# Nanobody changes against a bacterial putative GCN5-related N-acetyltransferase

Target, a putative GCN5-related N-acetyltransferase: MRIRDYRPSDAPVLAQIYARSVRGIGPRFYTPEQVEAWAALAPTVERVREAYGDGRVALVAVDDDDRPVGFSDVEPDGHINFLYCAPEAAGRGTMSALVDLLEDRAAALGYPRLHVEASEAARPFLLRRGFTLVARRELRIGDVPIHNYAMEKWLGNGRE

Starting nanobody, numbered sequentially along the chain: QVQLQESGGGLVQAGGSLRLSCAASGRTRSYPAIAWFRQTPGKEREFVAAINWRLGITLYADSVKGRLTISRGNAKNTVSLQMNVLKPDDTAVYYCAAGRRLTPTGYAYWGQGTQVTVSS

All structures and binding outcomes here are computed predictions, with no affinity measurements behind them.

## Candidate 1: T58Q

Is predicted binding better after T58Q in the nanobody's CDR2, or not?

Result: Better, yes. The nanobody's T58 makes a backbone-to-backbone hydrogen bond with R140, on a target strand. Q58 keeps it, rests against R140 and hydrogen-bonds to the backbone of the target's G142, probably thanks to its longer reach. The nanobody's K65 also gains a salt bridge with the target's E138. This candidate becomes the working design.

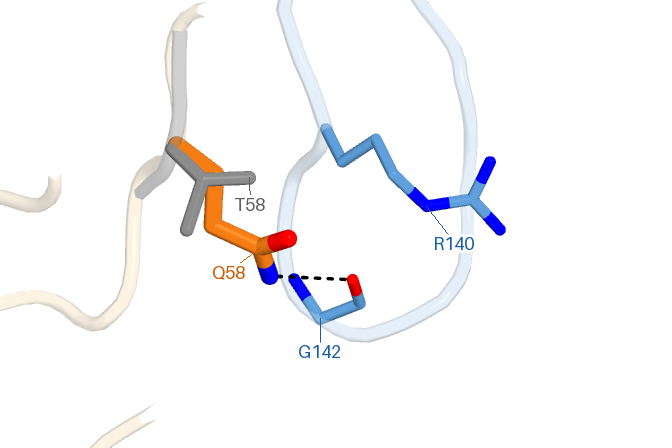
T58Q beside the target's R140 and G142, with the old side chain in gray, the new one in orange and target residues in blue. Only one of the repeated predictions is pictured each time, with dashes for its possible hydrogen bonds; the description keeps to bonds found in a majority of the models.

## Candidate 2: I57W and R101K

True or false: I57W in CDR2, together with R101K in CDR3, strengthens predicted binding.

Result: False; it gets much weaker. In the working design, I57 sits against the target's helix residue L41. R101 forms salt bridges with the target's E75 and D77, and both touches and hydrogen-bonds to its H79. The candidate has no reliable pose, so its contacts are unknown. Tryptophan may be too bulky, or lysine unable to span both acids as arginine does. Neither change is kept.

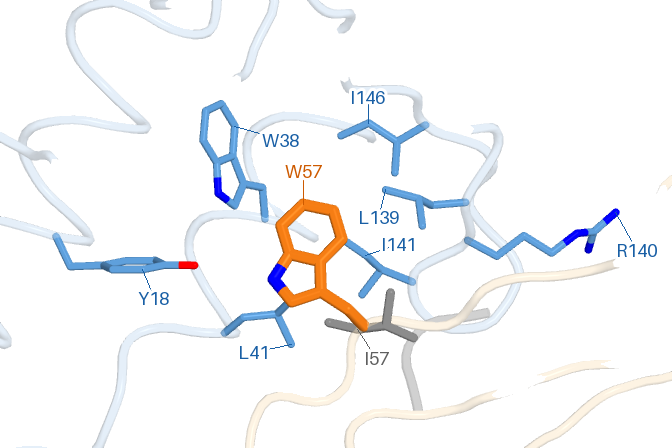
I57W among target residues including L41, L139 and I141.

## Candidate 3: L55V and R101N

What happens to predicted binding if we go with L55V in CDR2 and R101N?

Result: It gets far weaker. The nanobody's L55 only grazes the target's L41, whereas R101 engages two acids, and asparagine is short and uncharged. Losing those salt bridges is a plausible cause, but the changes come together and the complex cannot be modelled with confidence. Both are dropped.

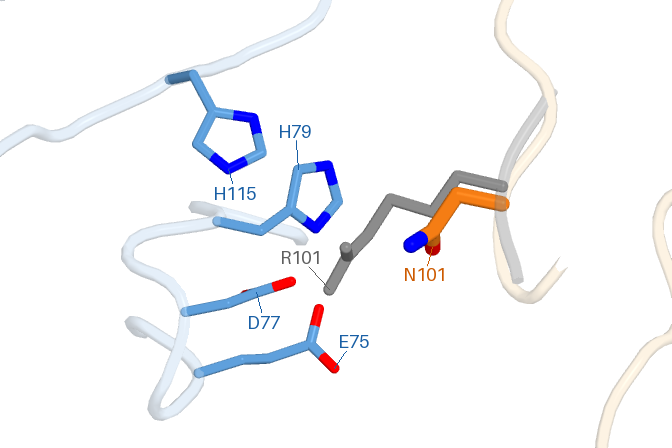
R101N, laid onto the earlier design's pose, near the target's E75, D77 and H79.

## Candidate 4: L59N and R101T

Do L59N in CDR2 and R101T leave the target bound more firmly than the working design does?

Result: No, far less firmly, by prediction. The nanobody's L59 lies against R137 and L139 on the target strand. Asparagine puts a polar group where that nonpolar contact was, while threonine removes the charge facing the target's E75 and D77. Either could be costly, and no dependable pose emerges to tell them apart. The working design stands.

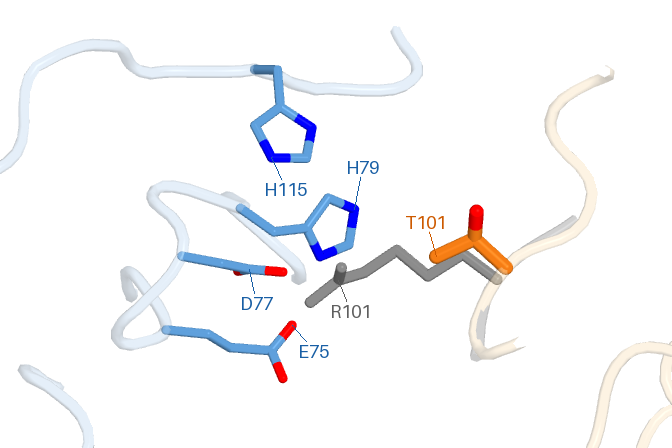
R101T, laid onto the earlier design's pose, near the target's E75, D77 and H79.

## Candidate 5: G56A and L59N

What do G56A in CDR2 and L59N do to the nanobody's binding?

Result: They are predicted to impair it severely, again leaving no trustworthy pose. The nanobody's G56 lightly brushes the target's R140, I141 and G142. Alanine could crowd that spot or restrict the loop's backbone. L59N appears in a second large loss, this time with R101 intact, which casts suspicion on it without isolating it. Both changes are discarded.

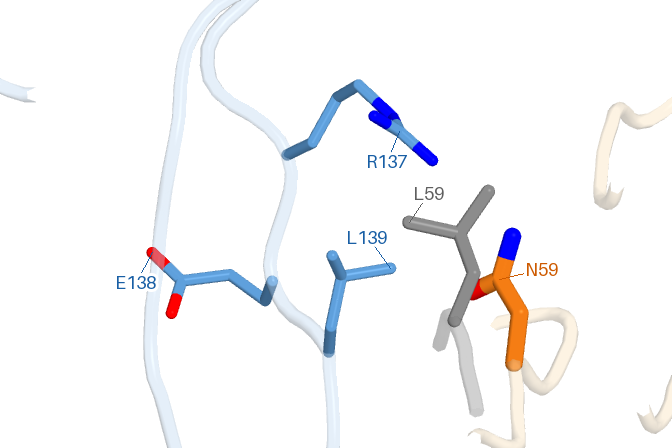
L59N beside the target's R137, E138 and L139.

## Candidate 6: L102I

Assume L102I is introduced in CDR3. Is binding predicted to drop?

Result: No, it is predicted to stay about level. Either residue hydrogen-bonds to the target's R137 through its own backbone, which may explain why a similar side chain is tolerated. Elsewhere, the nanobody's R29 gains a salt bridge with the target's E50, and G56 gains a backbone hydrogen bond with the target's G142. R101 loses its hydrogen bond to H79. The working design keeps leucine.

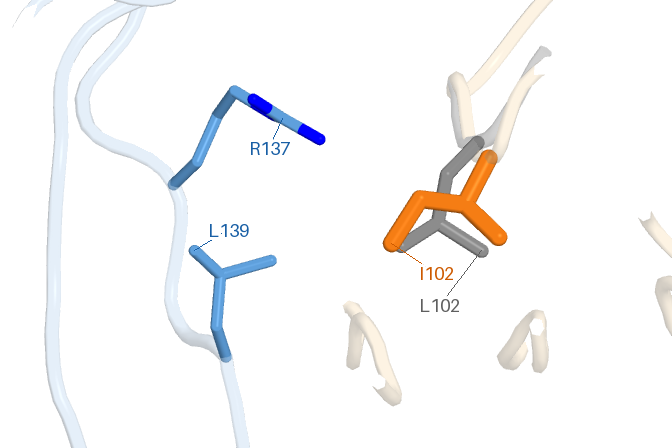
L102I next to the target's R137 and L139.

## Candidate 7: Q58N

Is predicted binding better after Q58N, or not?

Result: Not. It's far worse. Asparagine keeps the backbone bond with the target's R140 but loses both the packing against it and the bond to G142. The nanobody's Y60 and K65 also lose their backbone bond and salt bridge, respectively, with the target's E138. G56 gains a backbone bond with G142 and the nanobody's D62 is no longer near the like-charged E138, but these evidently do not compensate. An amide one carbon shorter seems unable to do glutamine's job, and Q58 stays.

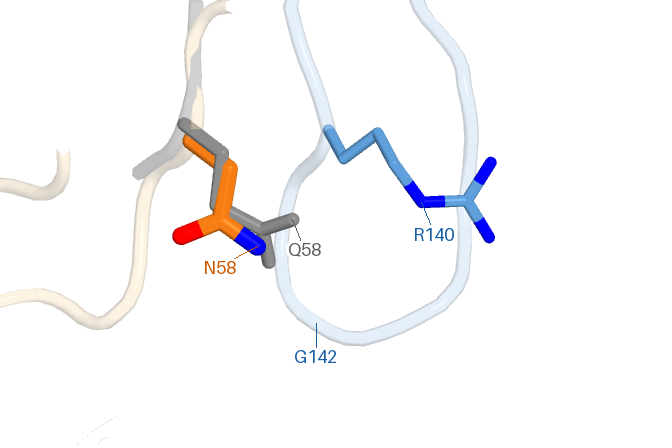
Q58N beside the target's R140 and G142.

## Candidate 8: L102T

True or false: L102T strengthens predicted binding to the target.

Result: False; it gets weaker. Threonine keeps the backbone bond to the target's R137 and adds another hydrogen bond to it. As with L102I, the nanobody's R29 pairs with E50 and R101 loses its bond to H79, while D62 also leaves the vicinity of E138. These contacts do not clearly explain the decline, though a small polar side chain may suit this spot less than an aliphatic one. L102T is not kept.

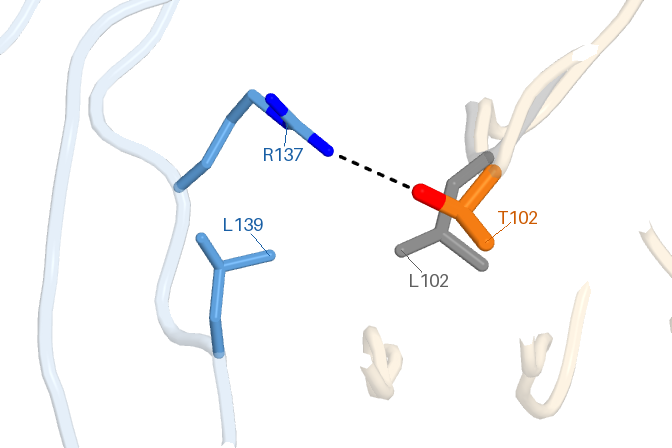
L102T next to the target's R137 and L139.

## Candidate 9: N52D and I57V

What happens to predicted binding if we go with N52D and I57V, both in CDR2?

Result: It improves. Position 52 has no lasting target contact before or after. V57 keeps isoleucine's contact with the target's L41 and adds one with I141, perhaps because the smaller side chain settles more easily between them. The nanobody's R100 also gains a salt bridge with the target's E75. Neither change can be credited alone, and both enter the working design.

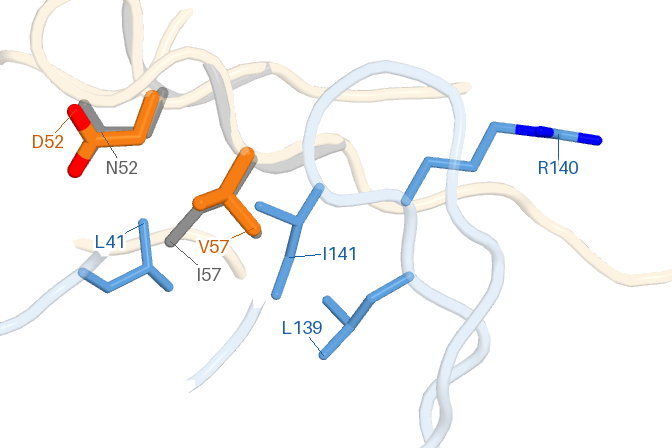
I57V and N52D, shown with the target's L41, L139, R140 and I141.

## Candidate 10: L102F

Does L102F leave the target bound more firmly than the working design does?

Result: No, the prediction is far less firmly. Phenylalanine makes contact with the target's L139, but the backbone hydrogen bond to R137 disappears. The ring probably needs enough room to displace the CDR3 backbone, so being nonpolar seems insufficient here. The change is set aside.

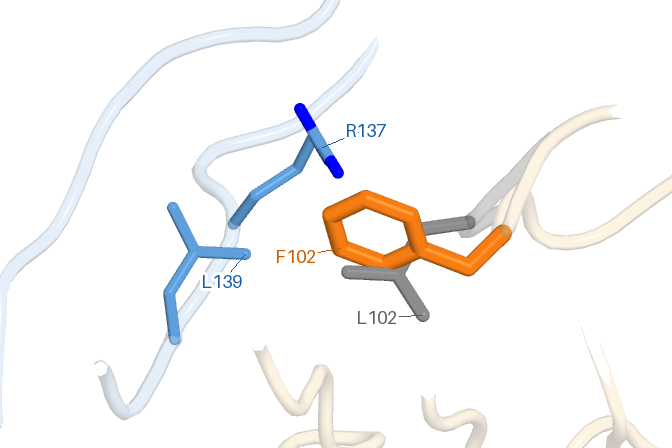
L102F next to the target's R137 and L139.

## Candidate 11: L59S

What does L59S do to the nanobody's binding?

Result: It is predicted to impair it greatly. Leucine lies against the target's R137 and L139, while serine makes only glancing contact with E138 and L139. The nanobody's V57 also loses I141, and R100 loses its salt bridge with E75. This single change suggests that leucine's nonpolar bulk steadies the wider interface, which also fits both L59N candidates. L59 stays.

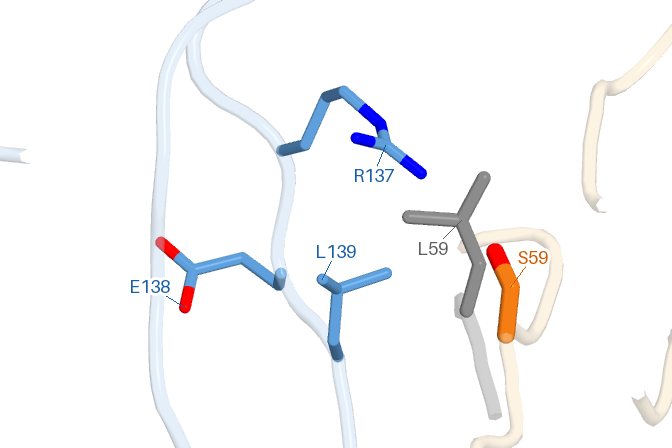
L59S beside the target's R137, E138 and L139.

## Candidate 12: W53M and L102I

Assume W53M in CDR2 and L102I are introduced together. Is binding predicted to drop?

Result: No, it is predicted to rise. Neither W53 nor M53 holds a steady target contact. I102 keeps the backbone bond to the target's R137, and R101 loses its hydrogen bond to H79, so the contacts do not explain the gain. L102I alone is neutral in an earlier design, which hints at a role for W53M or the combination, but W53M is not tested alone. Both changes join the working design.

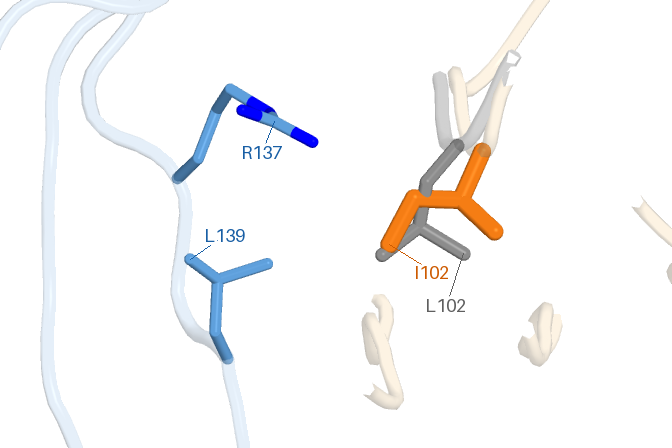
L102I, one of this candidate's changes, next to the target's R137 and L139.

## Candidate 13: Q58T and I102L

Is predicted binding better after Q58T and I102L, which restore the starting residues, or not?

Result: Not. It's worse. Both positions keep their backbone bonds, but T58 lacks glutamine's packing on the target's R140 and its bond to G142. The nanobody's L55 now rests on L41, and D62 is no longer close to E138. The earlier single changes point to position 58 as the likelier cause, though this pair cannot settle it. Q58 and I102 remain.

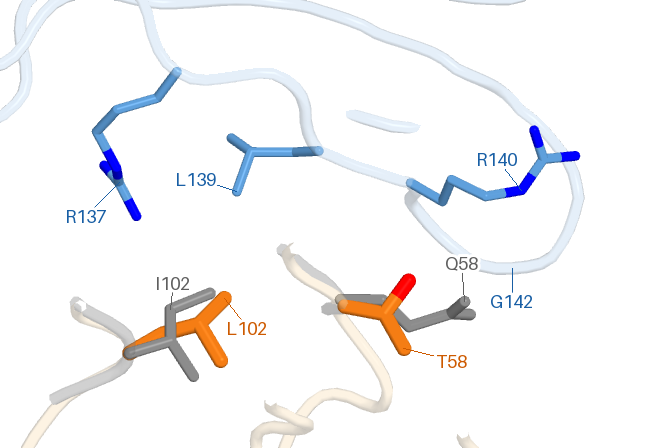
Q58T and I102L with the target's R137, L139, R140 and G142.

## Candidate 14: R54E

True or false: R54E in CDR2 strengthens predicted binding to the target.

Result: False; it is essentially unchanged. The nanobody's R54 lies against the target's helix residue R47 despite their like charges. Glutamate keeps that contact and forms a salt bridge with R47. The contacts do not reveal why this brings no gain, though the cost of stripping water from charged groups can offset such pairing. R54 stays.

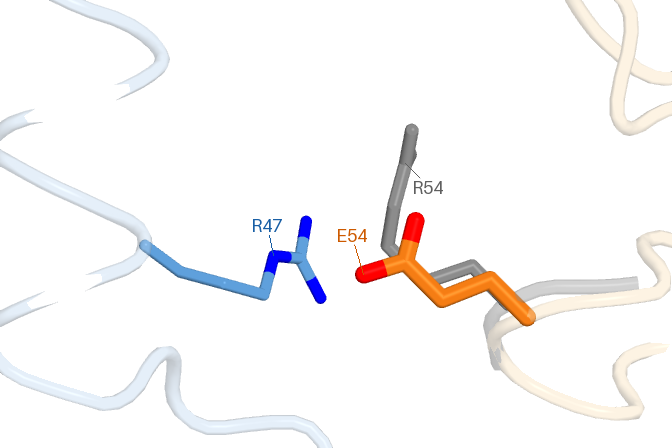
R54E beside the target's R47.

## Candidate 15: L55F

What happens to predicted binding if we go with L55F?

Result: It gets weaker. Leucine only skims the target's L41, while phenylalanine rests against R47 instead. Aromatic rings can pair well with arginine, so the new contact does not account for the loss, but the extra bulk may sit poorly in CDR2. The change is not adopted.

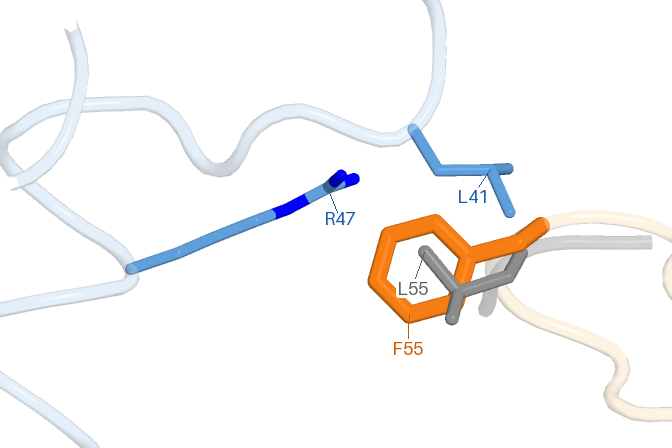
L55F with the target's L41 and R47.

## Candidate 16: L55I and R100K

Do L55I and the CDR3 change R100K leave the target bound more firmly than the working design does?

Result: No, about as firmly, by prediction. Like leucine, I55 just brushes the target's L41. K100 loses arginine's salt bridge with the target's E75, and V57 loses its contact with I141. Those contacts may be dispensable, although opposing effects of the two changes cannot be excluded. Neither change is kept.

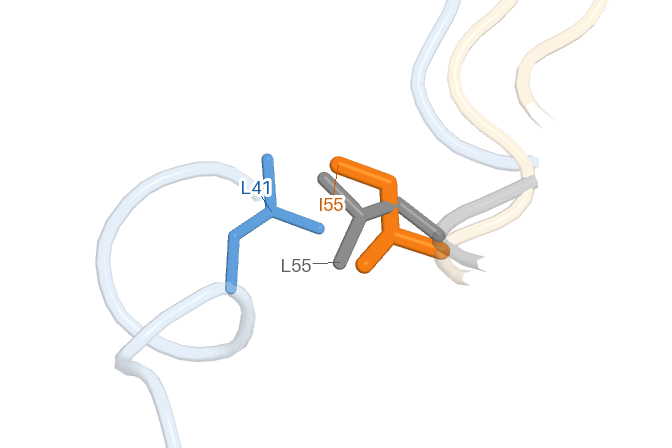
L55I near the target's L41.

## The final design and what the target wants

The best design overall is candidate 12, carrying N52D, W53M, I57V, T58Q and L102I. It is predicted to bind far better than the starting nanobody, with a confidently modelled interface.

Final sequence: QVQLQESGGGLVQAGGSLRLSCAASGRTRSYPAIAWFRQTPGKEREFVAAIDMRLGVQLYADSVKGRLTISRGNAKNTVSLQMNVLKPDDTAVYYCAAGRRITPTGYAYWGQGTQVTVSS

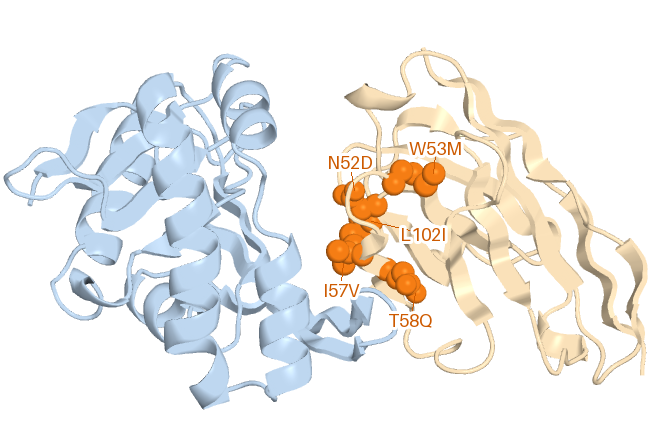
The whole final complex, with the target in pale blue, the nanobody in pale orange and side chains that differ from the start as orange spheres.

The predictions favor a nanobody that pairs with the target strand from R137 to I141, with Q58 and Y60 making backbone bonds to R140 and E138. At 58 they prefer glutamine, which also reaches G142, to the shorter threonine or asparagine. At 59 they favor leucine against R137 and L139, and disfavor smaller polar residues. A compact nonpolar residue appears to suit 57, where valine meets L41, L139 and I141.

In CDR3, the predictions support keeping R101 opposite the target's E75 and D77. Every candidate replacing it fares far worse, although each carries a second change. Position 102 is best served by leucine or isoleucine, with the backbone bond to R137 intact. R100 and the charge at 54 seem less critical, and D52 and M53 accompany gains without steady contacts of their own.

The predictions argue against phenylalanine at 55 or 102 and threonine at 102, and less certainly against tryptophan at 57 or alanine at 56. An added hydrogen bond or salt bridge does not by itself ensure better predicted binding to this target.